Binder changes against the MORN repeat variant

Target: MORN repeat variant, sequence MMRITTVLIITMLGLGCQAQKKDKVEKLNVAEFKAKAIVSDGTVSLADGKNVSTKSYGYEYVKDGVSIYTSGDDVSGFVQTETAPLPHMFVEVKWYYPDGTLKSKGASFKKDSFEKGTWTYYDASGNLEKTEDKDAPYQAFPWEKVLEVLKQKNISYEQIEHVGRVSDAKGAFWNIAYMKDKAKHMGESFSIDVKTGQVINVKPMDLTIWLD
Starting minibinder, the first incumbent: SKELVKEYKELKKEYKKLKVLPHVPKENLKKAKKLFYESENYDVEKVIEYIKEKIEKAKKLQKK

In silico complex, binder last:
């Protein structure tokens, strides 16, 4: 039985794989989206102070449990979010220029306040402009460790009001606010020092402003 | 204070009714909430000032 080399097939697949890695810049089909969207009229302010009447578009649907929502207008462009149900806590976000060319993409916390992971930015011609690792200043105490702190404190996702983080000359910190006593509408905030993992700046807070 | 919270809620209702693109009030209300949590003393007055400024801008847009 003659053995034939398998190297030929691997070589052809290797070339195809590199070609496939050079995917097209993502583009929103604006005409198709507008055909499905709920439409509203409104006014936007330009950078020079002039105003423009334009239409706002929005369309939401669910696929395999994931909520996909697209909204925007011809002046500001469009945004698309993909929101999976818990236990996923982050939203995949894609920003588009008015012509549908991809402007940026990344992940954002479901309750807003911080961006996570690699964000990628493109110019209006579709060329890669930059990437930014939003986690870089916080790698010594990543989100997974913050989640462990929340679990130790018996803070559920539903109790979370705000999770933010800041990095400056004084250091890097996580800032958390949560509903501690729902009946009294009293919350609590605390910080985590990224370098040491120490919980600091524990403060009570009045959350009645967010009651409906 | 309780009076300030009531004032904010009335401003929020007013802002949502103005004839601007629907996503603009939603984004600015999110920013107001972020401003609250990022302020030194969780200051409702700063939130009120922010929303009043956005309401004034929106009203000027509607006159044109």
């Amino acid at each position: 039985m003659m053995r034939i080399t398998t190297v030929l097939i691997i070589t052809m697949l290797g070339l195809g794989c590199q070609a496939q890695k050079k995917d097209k810049v993502e583009k929103l089909n604006v005409a198709e989206f507008k055909a499905k969207a709920i439409v509203s009229d409104g006014t936007v302010s330009l950078a020079d102070g002039k105003n423009v009447s334009t239409k706002s578009y929005g369309y939401e649907y669910v696929k395999d449990g994931v909520s996909i929502y697209t909204s925007g207008d011809d002046v500001s462009g469009f945004v698309q979010t993909e929101t999976a149900p818990l236990p996923h806590m982050f939203v995949e976000v894609k920003w588009y220029y008015p012509d549908g060319t991809l402007k940026s993409k990344g992940a954002s916390f479901k309750k807003d306040s911080f961006e996570k992971g690699t964000w990628t930015y493109y110019d209006a011609s579709g060329n890669l402009e930059k990437t930014e690792d939003k986690d870089a200043p916080y790698q010594a105490f990543p989100w997974e460790k913050v989640l462990e702190v929340l679990k130790q404190k018996n803070i559920s996702y539903e109790q979370i009001e705000h999770v933010g983080r800041v990095s400056d000359a004084k250091g890097a910190f996580w800032n958390i606010a949560y509903m501690k006593d729902k009946a009294k509408h009293m919350g609590e905030s605390f910080s985590i020092d990224v370098k040491t993992g120490q919980v600091i700046n524990v403060k009570p807070m009045d959350l009645t402003i967010w009651l409906d | 204070s309780k009076e300030l919270v009531k004032e904010y809620k009335e401003l929020k209702k007013e802002y949502k009714k103005l004839k601007v693109l629907p996503h603009v009030p939603k984004e600015n209300l999110k920013k107001a909430k972020k401003l609250f949590y990022e302020s030194e003393n969780y200051d409702v007055e700063k939130v009120i000032e922010y929303i009043k400024e956005k309401i004034e801008k929106a009203k000027k847009l509607q006159k044109k």

Every structure here, and the direction of every change in binding, was predicted by computation; none of it has been confirmed by measurement.

1. The first mutant combined K12R and L21S with H23F and K64Q. It was predicted to bind more tightly than the starting design and became the incumbent. In helix 1, Lys12 had only grazed the target's Asp212; Arg12 formed a salt bridge with it and hydrogen-bonded to the backbone of target Ile209 and Leu211. In the loop before helix 2, Leu21 gave up broad contact with target residues including Val44 and Thr54, while Ser21 gained a hydrogen bond to target Ser40. At the start of helix 2, His23 lost its hydrogen bonds to target Ser56 and Asp73, and Phe23 lay against target Ile38 and Gly58 instead. Near the C-terminus, Gln64 hydrogen-bonded to target Ser53. The binder also shifted its position, so the gain cannot be assigned to any one change.

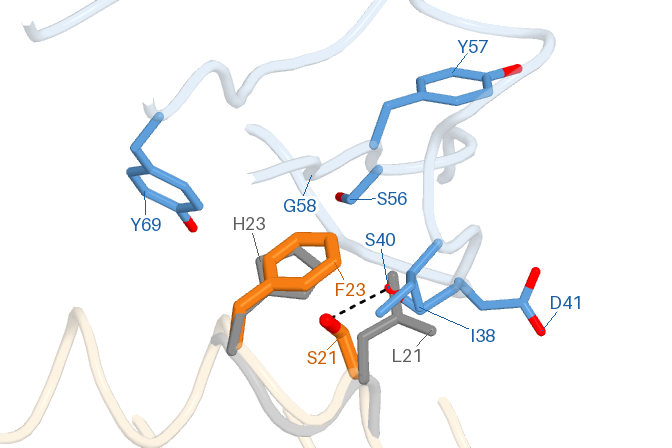
L21S and H23F near target Ile38, Ser40, Ser56 and Gly58, with the old side chains in gray, the new ones in orange and the target's residues in blue. In every panel, a dashed line is a polar contact in that particular model; a bond that most other predictions lack is treated as absent in the text.

2. The next mutant carried Y8I, R12Y, E27I and Y37K. It was predicted to bind far more weakly, and the incumbent stayed. In the incumbent, Tyr8 covered target Ile209 and Trp210, Arg12 held Asp212, and Glu27 sat near Tyr69. Tyr37, in helix 2, was the busiest residue: it hydrogen-bonded to target Glu161 and Trp210 and lay against His162, Ala177, Met205 and Leu207 as well. The mutant's predicted placement was too uncertain to read new contacts from. Lysine has no aromatic ring to replace Tyr37's, which may have contributed, but four changes came together and the blame cannot be divided.

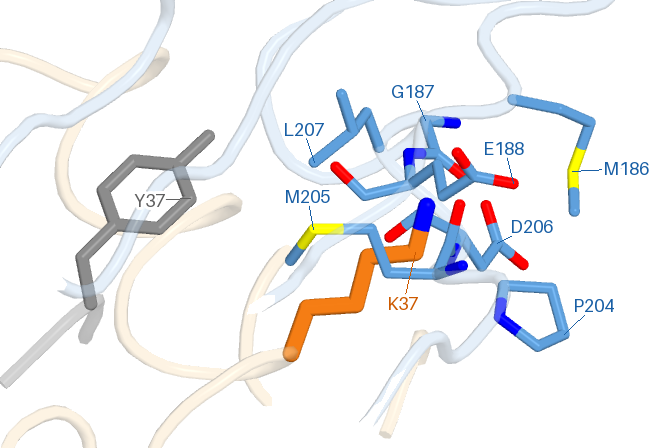
Y37K, laid onto the earlier design's pose, near target Met205, Asp206 and Leu207.

3. Q64A shortened the side chain near the binder's C-terminus. The predicted effect was neutral, and the incumbent was kept. Gln64 had hydrogen-bonded to target Ser53, whereas Ala64 made no lasting contact. That bond probably contributed little, perhaps because it lay at the edge of the interface.

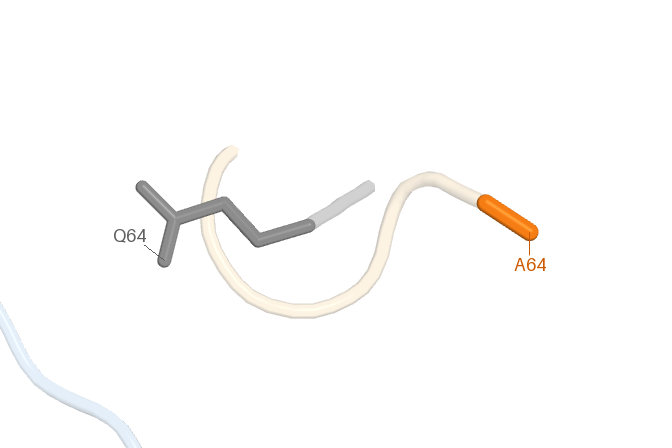
Q64A, with no target residue close enough to be drawn.

4. This mutant joined S21E/Y37I/N41L/K57L. It underperformed the incumbent by a wide margin in silico and was dropped. Ser21 had hydrogen-bonded to target Ser40 and Lys57, in helix 3, to target Ser45; Asn41, in the loop after helix 2, sat close to target Lys203. Tyr37 held its usual place between target Glu161 and Trp210. No reliable pose emerged for the mutant, so the new contacts are unknown. Isoleucine can offer bulk at position 37 but neither a ring nor a polar group, a plausible part of the loss that this mixed mutant cannot isolate.

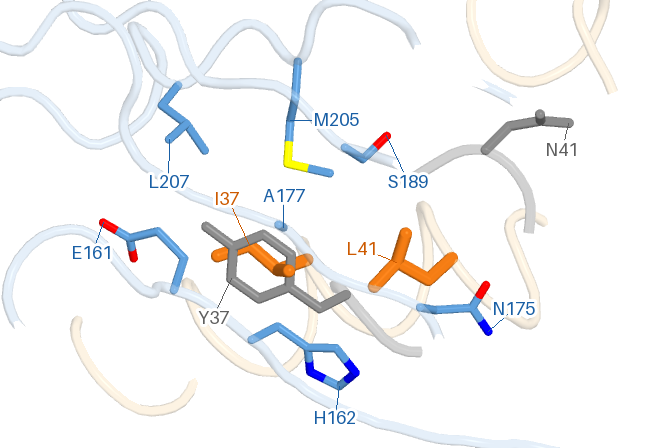
Y37I and N41L near target Glu161, His162, Ala177, Ser189 and Met205.

5. V5S, F23I, F36L and Y37E were made together. The predicted effect was strongly negative, and the incumbent remained in place. Val5 had rested on target Ile209, Phe23 on Ile38 and Gly58, and Phe36 on Met205, Ile209 and Trp210, while Tyr37 made its broad set of contacts. The model gave no dependable placement for the replacements. All four reduced nonpolar or aromatic surface, which probably suited this greasy part of the target poorly, though the share of each change is unknown.

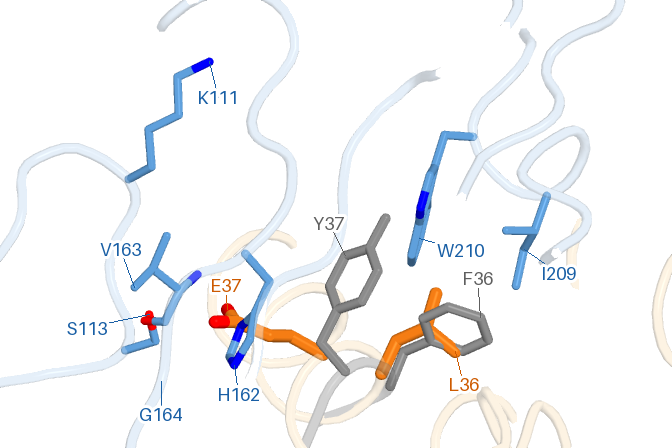
Y37E and F36L, laid onto the earlier design's pose, near target His162, Ile209 and Trp210.

6. K34H replaced a lysine in helix 2. It was predicted to be tolerated, with no real difference from the incumbent, which was retained. Lys34 had lain against target Asp112; His34 rested on the neighboring Ser113 instead. Binder Glu38 also gained a hydrogen bond to target His162. The exchange of one modest polar contact for others may explain the even result.

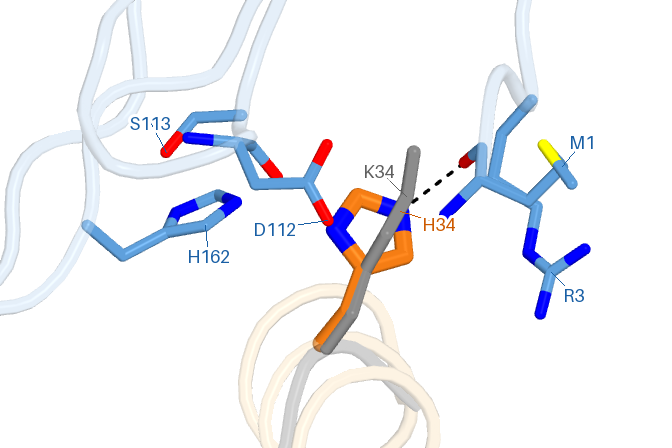
K34H near target Asp112, Ser113 and His162.

7. E38R reversed the charge one helical turn further along. The mutant performed about as well as the incumbent in silico, so nothing was carried forward. Glu38 had only brushed target Ser113 and His162, while Arg38 hydrogen-bonded to the backbone of Ser113. Elsewhere, Tyr37 lost its contact with target Leu207 and Leu61 its contact with Gly42, as Pro22 came to rest on Ser40. These small gains and losses may have cancelled out.

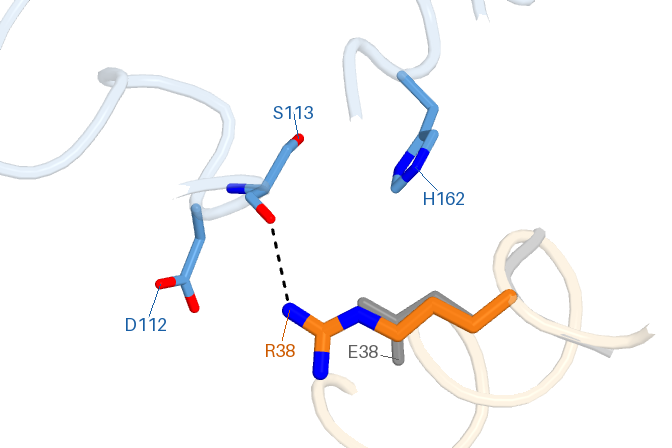
E38R near target Asp112, Ser113 and His162.

8. Y8K put a lysine in the middle of helix 1. This single change was predicted to be severely damaging, and the incumbent stood. Tyr8 had covered target Ile209 and Trp210; Lys8 made only slight contact with Asp206 and Ile209. The binder shifted, and both Val5 and Lys9 lost their hold on Ile209. New contacts from Arg12, Tyr15 and Lys16 did not make up for this. A charged, flexible chain is probably a poor substitute for an aromatic ring beside isoleucine and tryptophan.

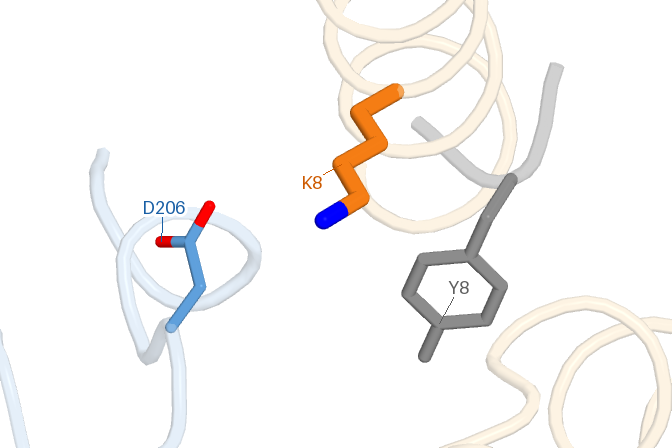
Y8K near target Asp206.

9. R12K kept the positive charge in helix 1 but changed its shape. It was predicted to weaken binding, and the incumbent was kept. Arg12 had paired with target Asp212 and hydrogen-bonded to the backbone of Ile209 and Leu211. Lys12 kept the salt bridge but lost both backbone bonds, and Ser21 lost its bond to Ser40. Arginine's larger polar group can form more hydrogen bonds at once, so charge alone was probably not enough here.

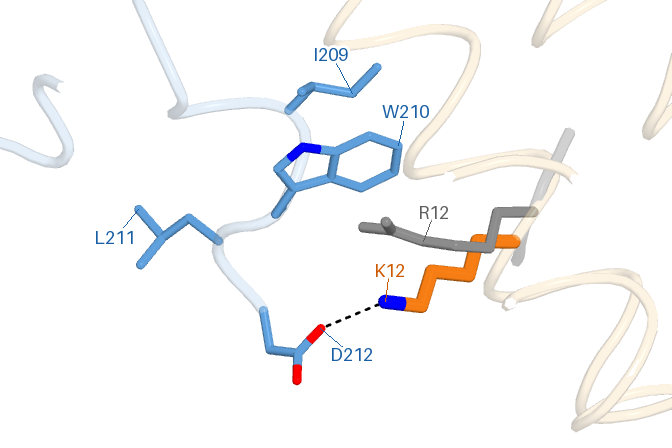
R12K near target Ile209, Trp210, Leu211 and Asp212.

10. Y42F removed a hydroxyl group in the loop between helices 2 and 3. The predicted effect was negligible, and the incumbent did not change. Tyr42 had hydrogen-bonded to target Ser189 while lying against Ser189 and Met205. Phe42 lost the bond but kept both packing contacts. Lys57 also lost its bond to Ser45. The ring probably matters more than the hydroxyl at this position.

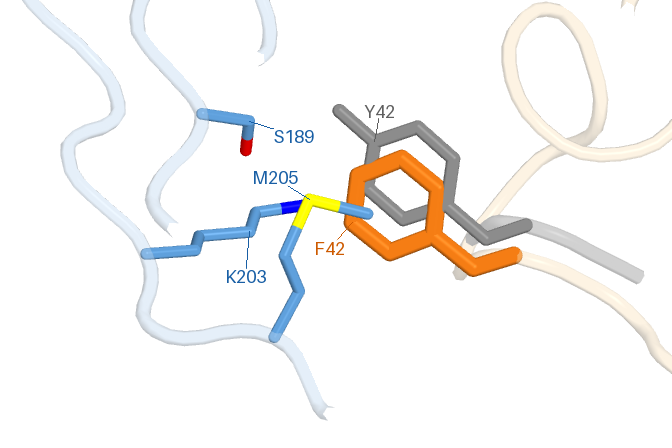
Y42F near target Ser189, Lys203 and Met205.

11. Y37H tested position 37 on its own. The mutant was predicted to bind much more weakly, and the incumbent held. Tyr37 had hydrogen-bonded to target Glu161 and Trp210 and also touched His162, Ala177, Met205 and Leu207. His37 kept only the contacts with His162 and Met205. Its smaller ring probably could not cover the same surface or replace the lost hydrogen bonds.

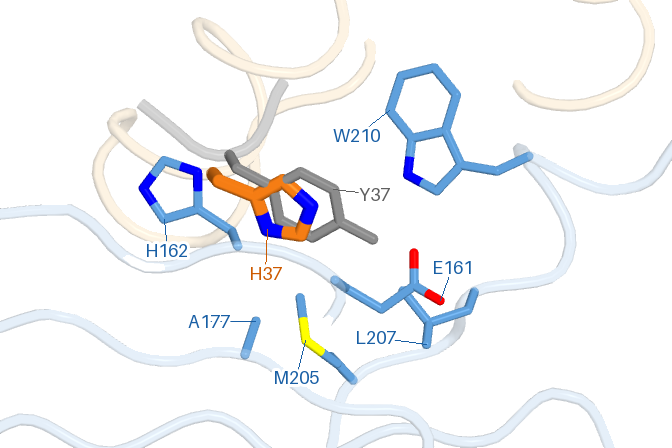
Y37H near target Glu161, His162, Ala177, Met205, Leu207 and Trp210.

12. K9F, A32S, Y37F and Y42E formed the next mutant. It fell far behind the incumbent in silico and was not adopted. Phe9 still touched target Ile209 and Leu211 but lost Lys9's hydrogen bond to the backbone of Thr208. Ser32 merely came near Trp210. Phe37 kept most of Tyr37's packing but neither of its hydrogen bonds, and Glu42 lost contact with Ser189 and Met205. Val5 also came away from Ile209. The lost polar bonds and the lost ring at position 42 are both plausible causes, and the mutant does not separate them.

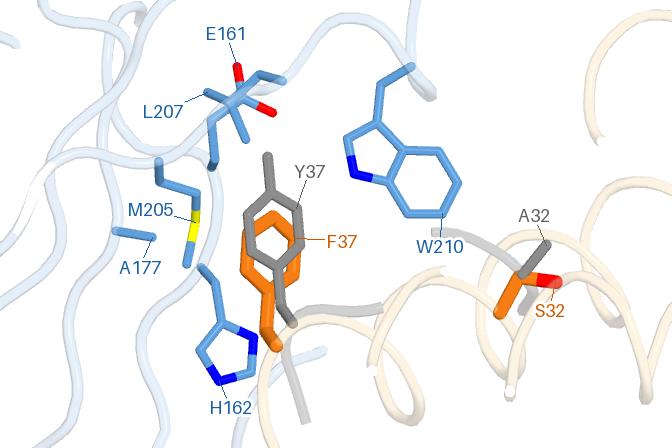
Y37F and A32S near target Glu161, His162, Met205, Leu207 and Trp210.

13. K33R exchanged one positive side chain for another in helix 2. It was predicted to be neutral, leaving the incumbent unchanged. Both Lys33 and Arg33 formed a salt bridge with target Glu161 and lay against Trp210. Since charge and contacts were both preserved, the even result is unsurprising.

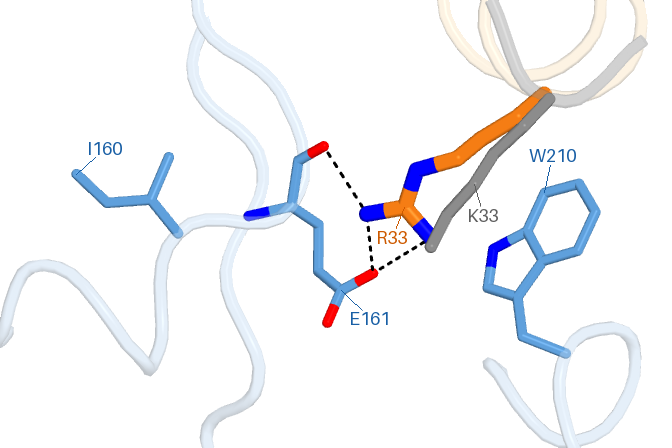
K33R near target Ile160, Glu161 and Trp210.

14. This mutant combined R12Y/Y42H/V44G/L61R. It was predicted to be highly damaging, and the incumbent was retained. Tyr12 lost all of Arg12's bonds to the target. His42 kept Met205 but lost Ser189, and Gly44, in helix 3, had little left to offer Ile209. Arg61 did gain hydrogen bonds to target Ser45 and Asn51. Meanwhile Lys33 lost its salt bridge with Glu161, and Phe23 lost Ile38. The new bonds at position 61 evidently did not offset the combined losses, whose individual weights are unknown.

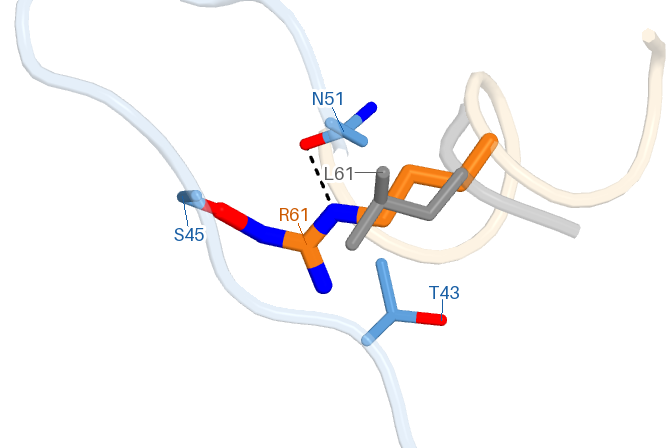
L61R near target Thr43, Ser45 and Asn51.

15. E27Q neutralized a charge in helix 2. The predicted change in binding was too small to matter, and the incumbent stayed. Glu27 had only skimmed target Tyr69, while Gln27 hydrogen-bonded to Ser71. That extra bond apparently added little.

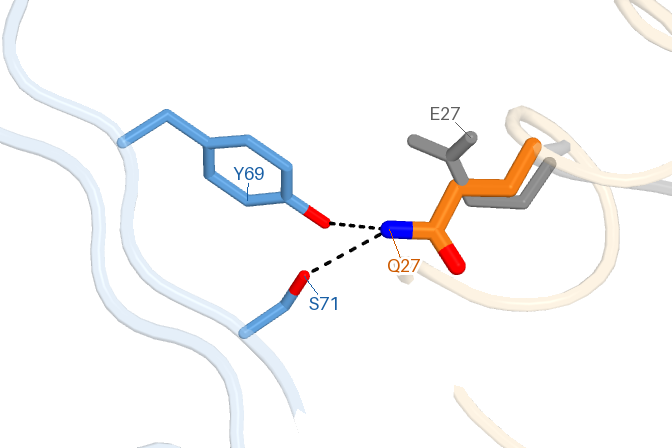
E27Q near target Tyr69 and Ser71.

16. E27I made the same position nonpolar. It was predicted to bind more weakly than the incumbent, which was kept. Ile27 made no lasting contact with the target. Farther away, Arg12 lost its bond to the backbone of Leu211, Ser21 its bond to Ser40, and Lys33 its salt bridge with Glu161. The contacts do not show how a change at position 27 would cause these distant losses.

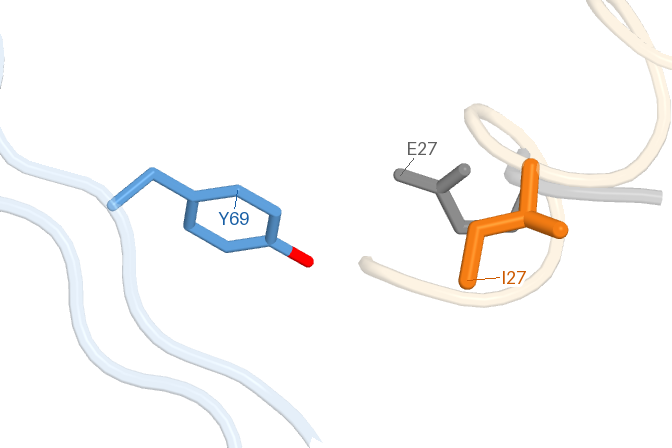
E27I near target Tyr69.

17. K9R altered a positive residue in helix 1. The mutant was predicted to strengthen binding and became the new incumbent. Lys9 had hydrogen-bonded to the backbone of target Thr208; Arg9 bonded instead to the backbone of Leu211 and Asp212, and still rested on Ile209 and Leu211. Arg12 also came to lie against Trp210. Arginine's greater capacity for hydrogen bonding probably helped.

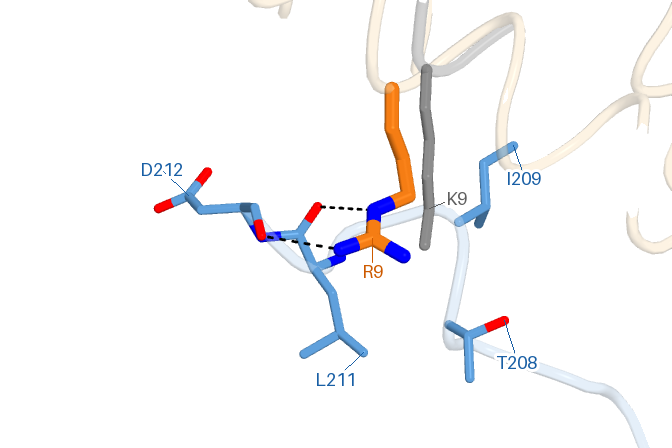
K9R near target Thr208, Ile209, Leu211 and Asp212.

18. V5I enlarged a nonpolar side chain near the start of helix 1. It outperformed the incumbent in silico and took its place. Val5 had rested on target Ile209; Ile5 did so too and also reached Asp206. The slightly larger nonpolar surface probably filled the space better.

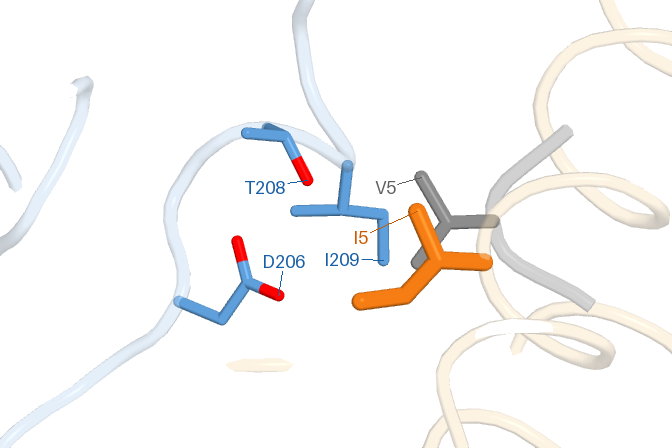
V5I near target Asp206, Thr208 and Ile209.

The best design overall was this last mutant, which carried V5I, K9R, K12R, L21S, H23F and K64Q and was predicted to bind far more tightly than the starting design.

Final design: SKELIKEYRELRKEYKKLKVSPFVPKENLKKAKKLFYESENYDVEKVIEYIKEKIEKAKKLQKQ

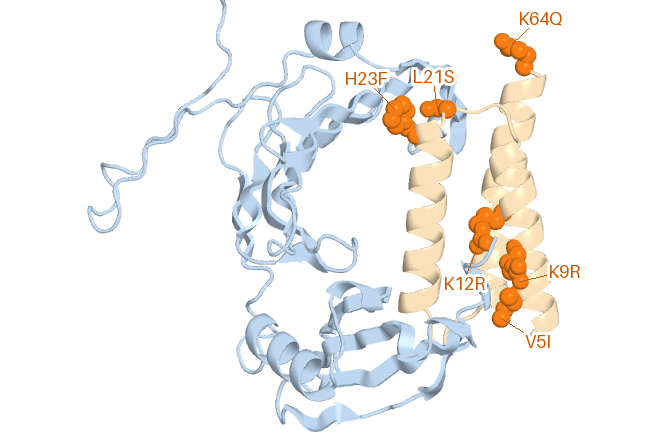
The whole final complex, with the target in pale blue, the binder in pale orange and the side chains that differ from the start as orange spheres.

What this target wants from a binder

The predictions favored a helix 1 that combines nonpolar and positive side chains against the target's segment from Asp206 to Asp212. Position 5 suited isoleucine better than valine. Position 8 needed an aromatic residue rather than lysine. Arginine beat lysine at both 9 and 12, where it could reach backbone groups, and at 12 it also paired with Asp212.

In helix 2, Tyr37 was the clearest anchor, because it joined a broad aromatic surface to hydrogen bonds with Glu161 and Trp210. Histidine alone was predicted to be very costly there; lysine, isoleucine, glutamate and phenylalanine appeared only in mixed mutants that did badly. Phe36 made suitable nonpolar contacts, but its replacement was never tested alone. Position 33 accepted either lysine or arginine beside Glu161. At position 42, an aromatic ring sufficed without its hydroxyl.

Positions 34, 38 and 64 were forgiving. Position 27 accepted glutamate or glutamine, but isoleucine was unfavorable. Ser21 and Phe23 arrived in a successful group, so their separate value remains open. The predictions advise against trading the rings at 8 and 37 for lysine and histidine respectively, giving up arginine at 12, or placing a nonpolar side chain at 27.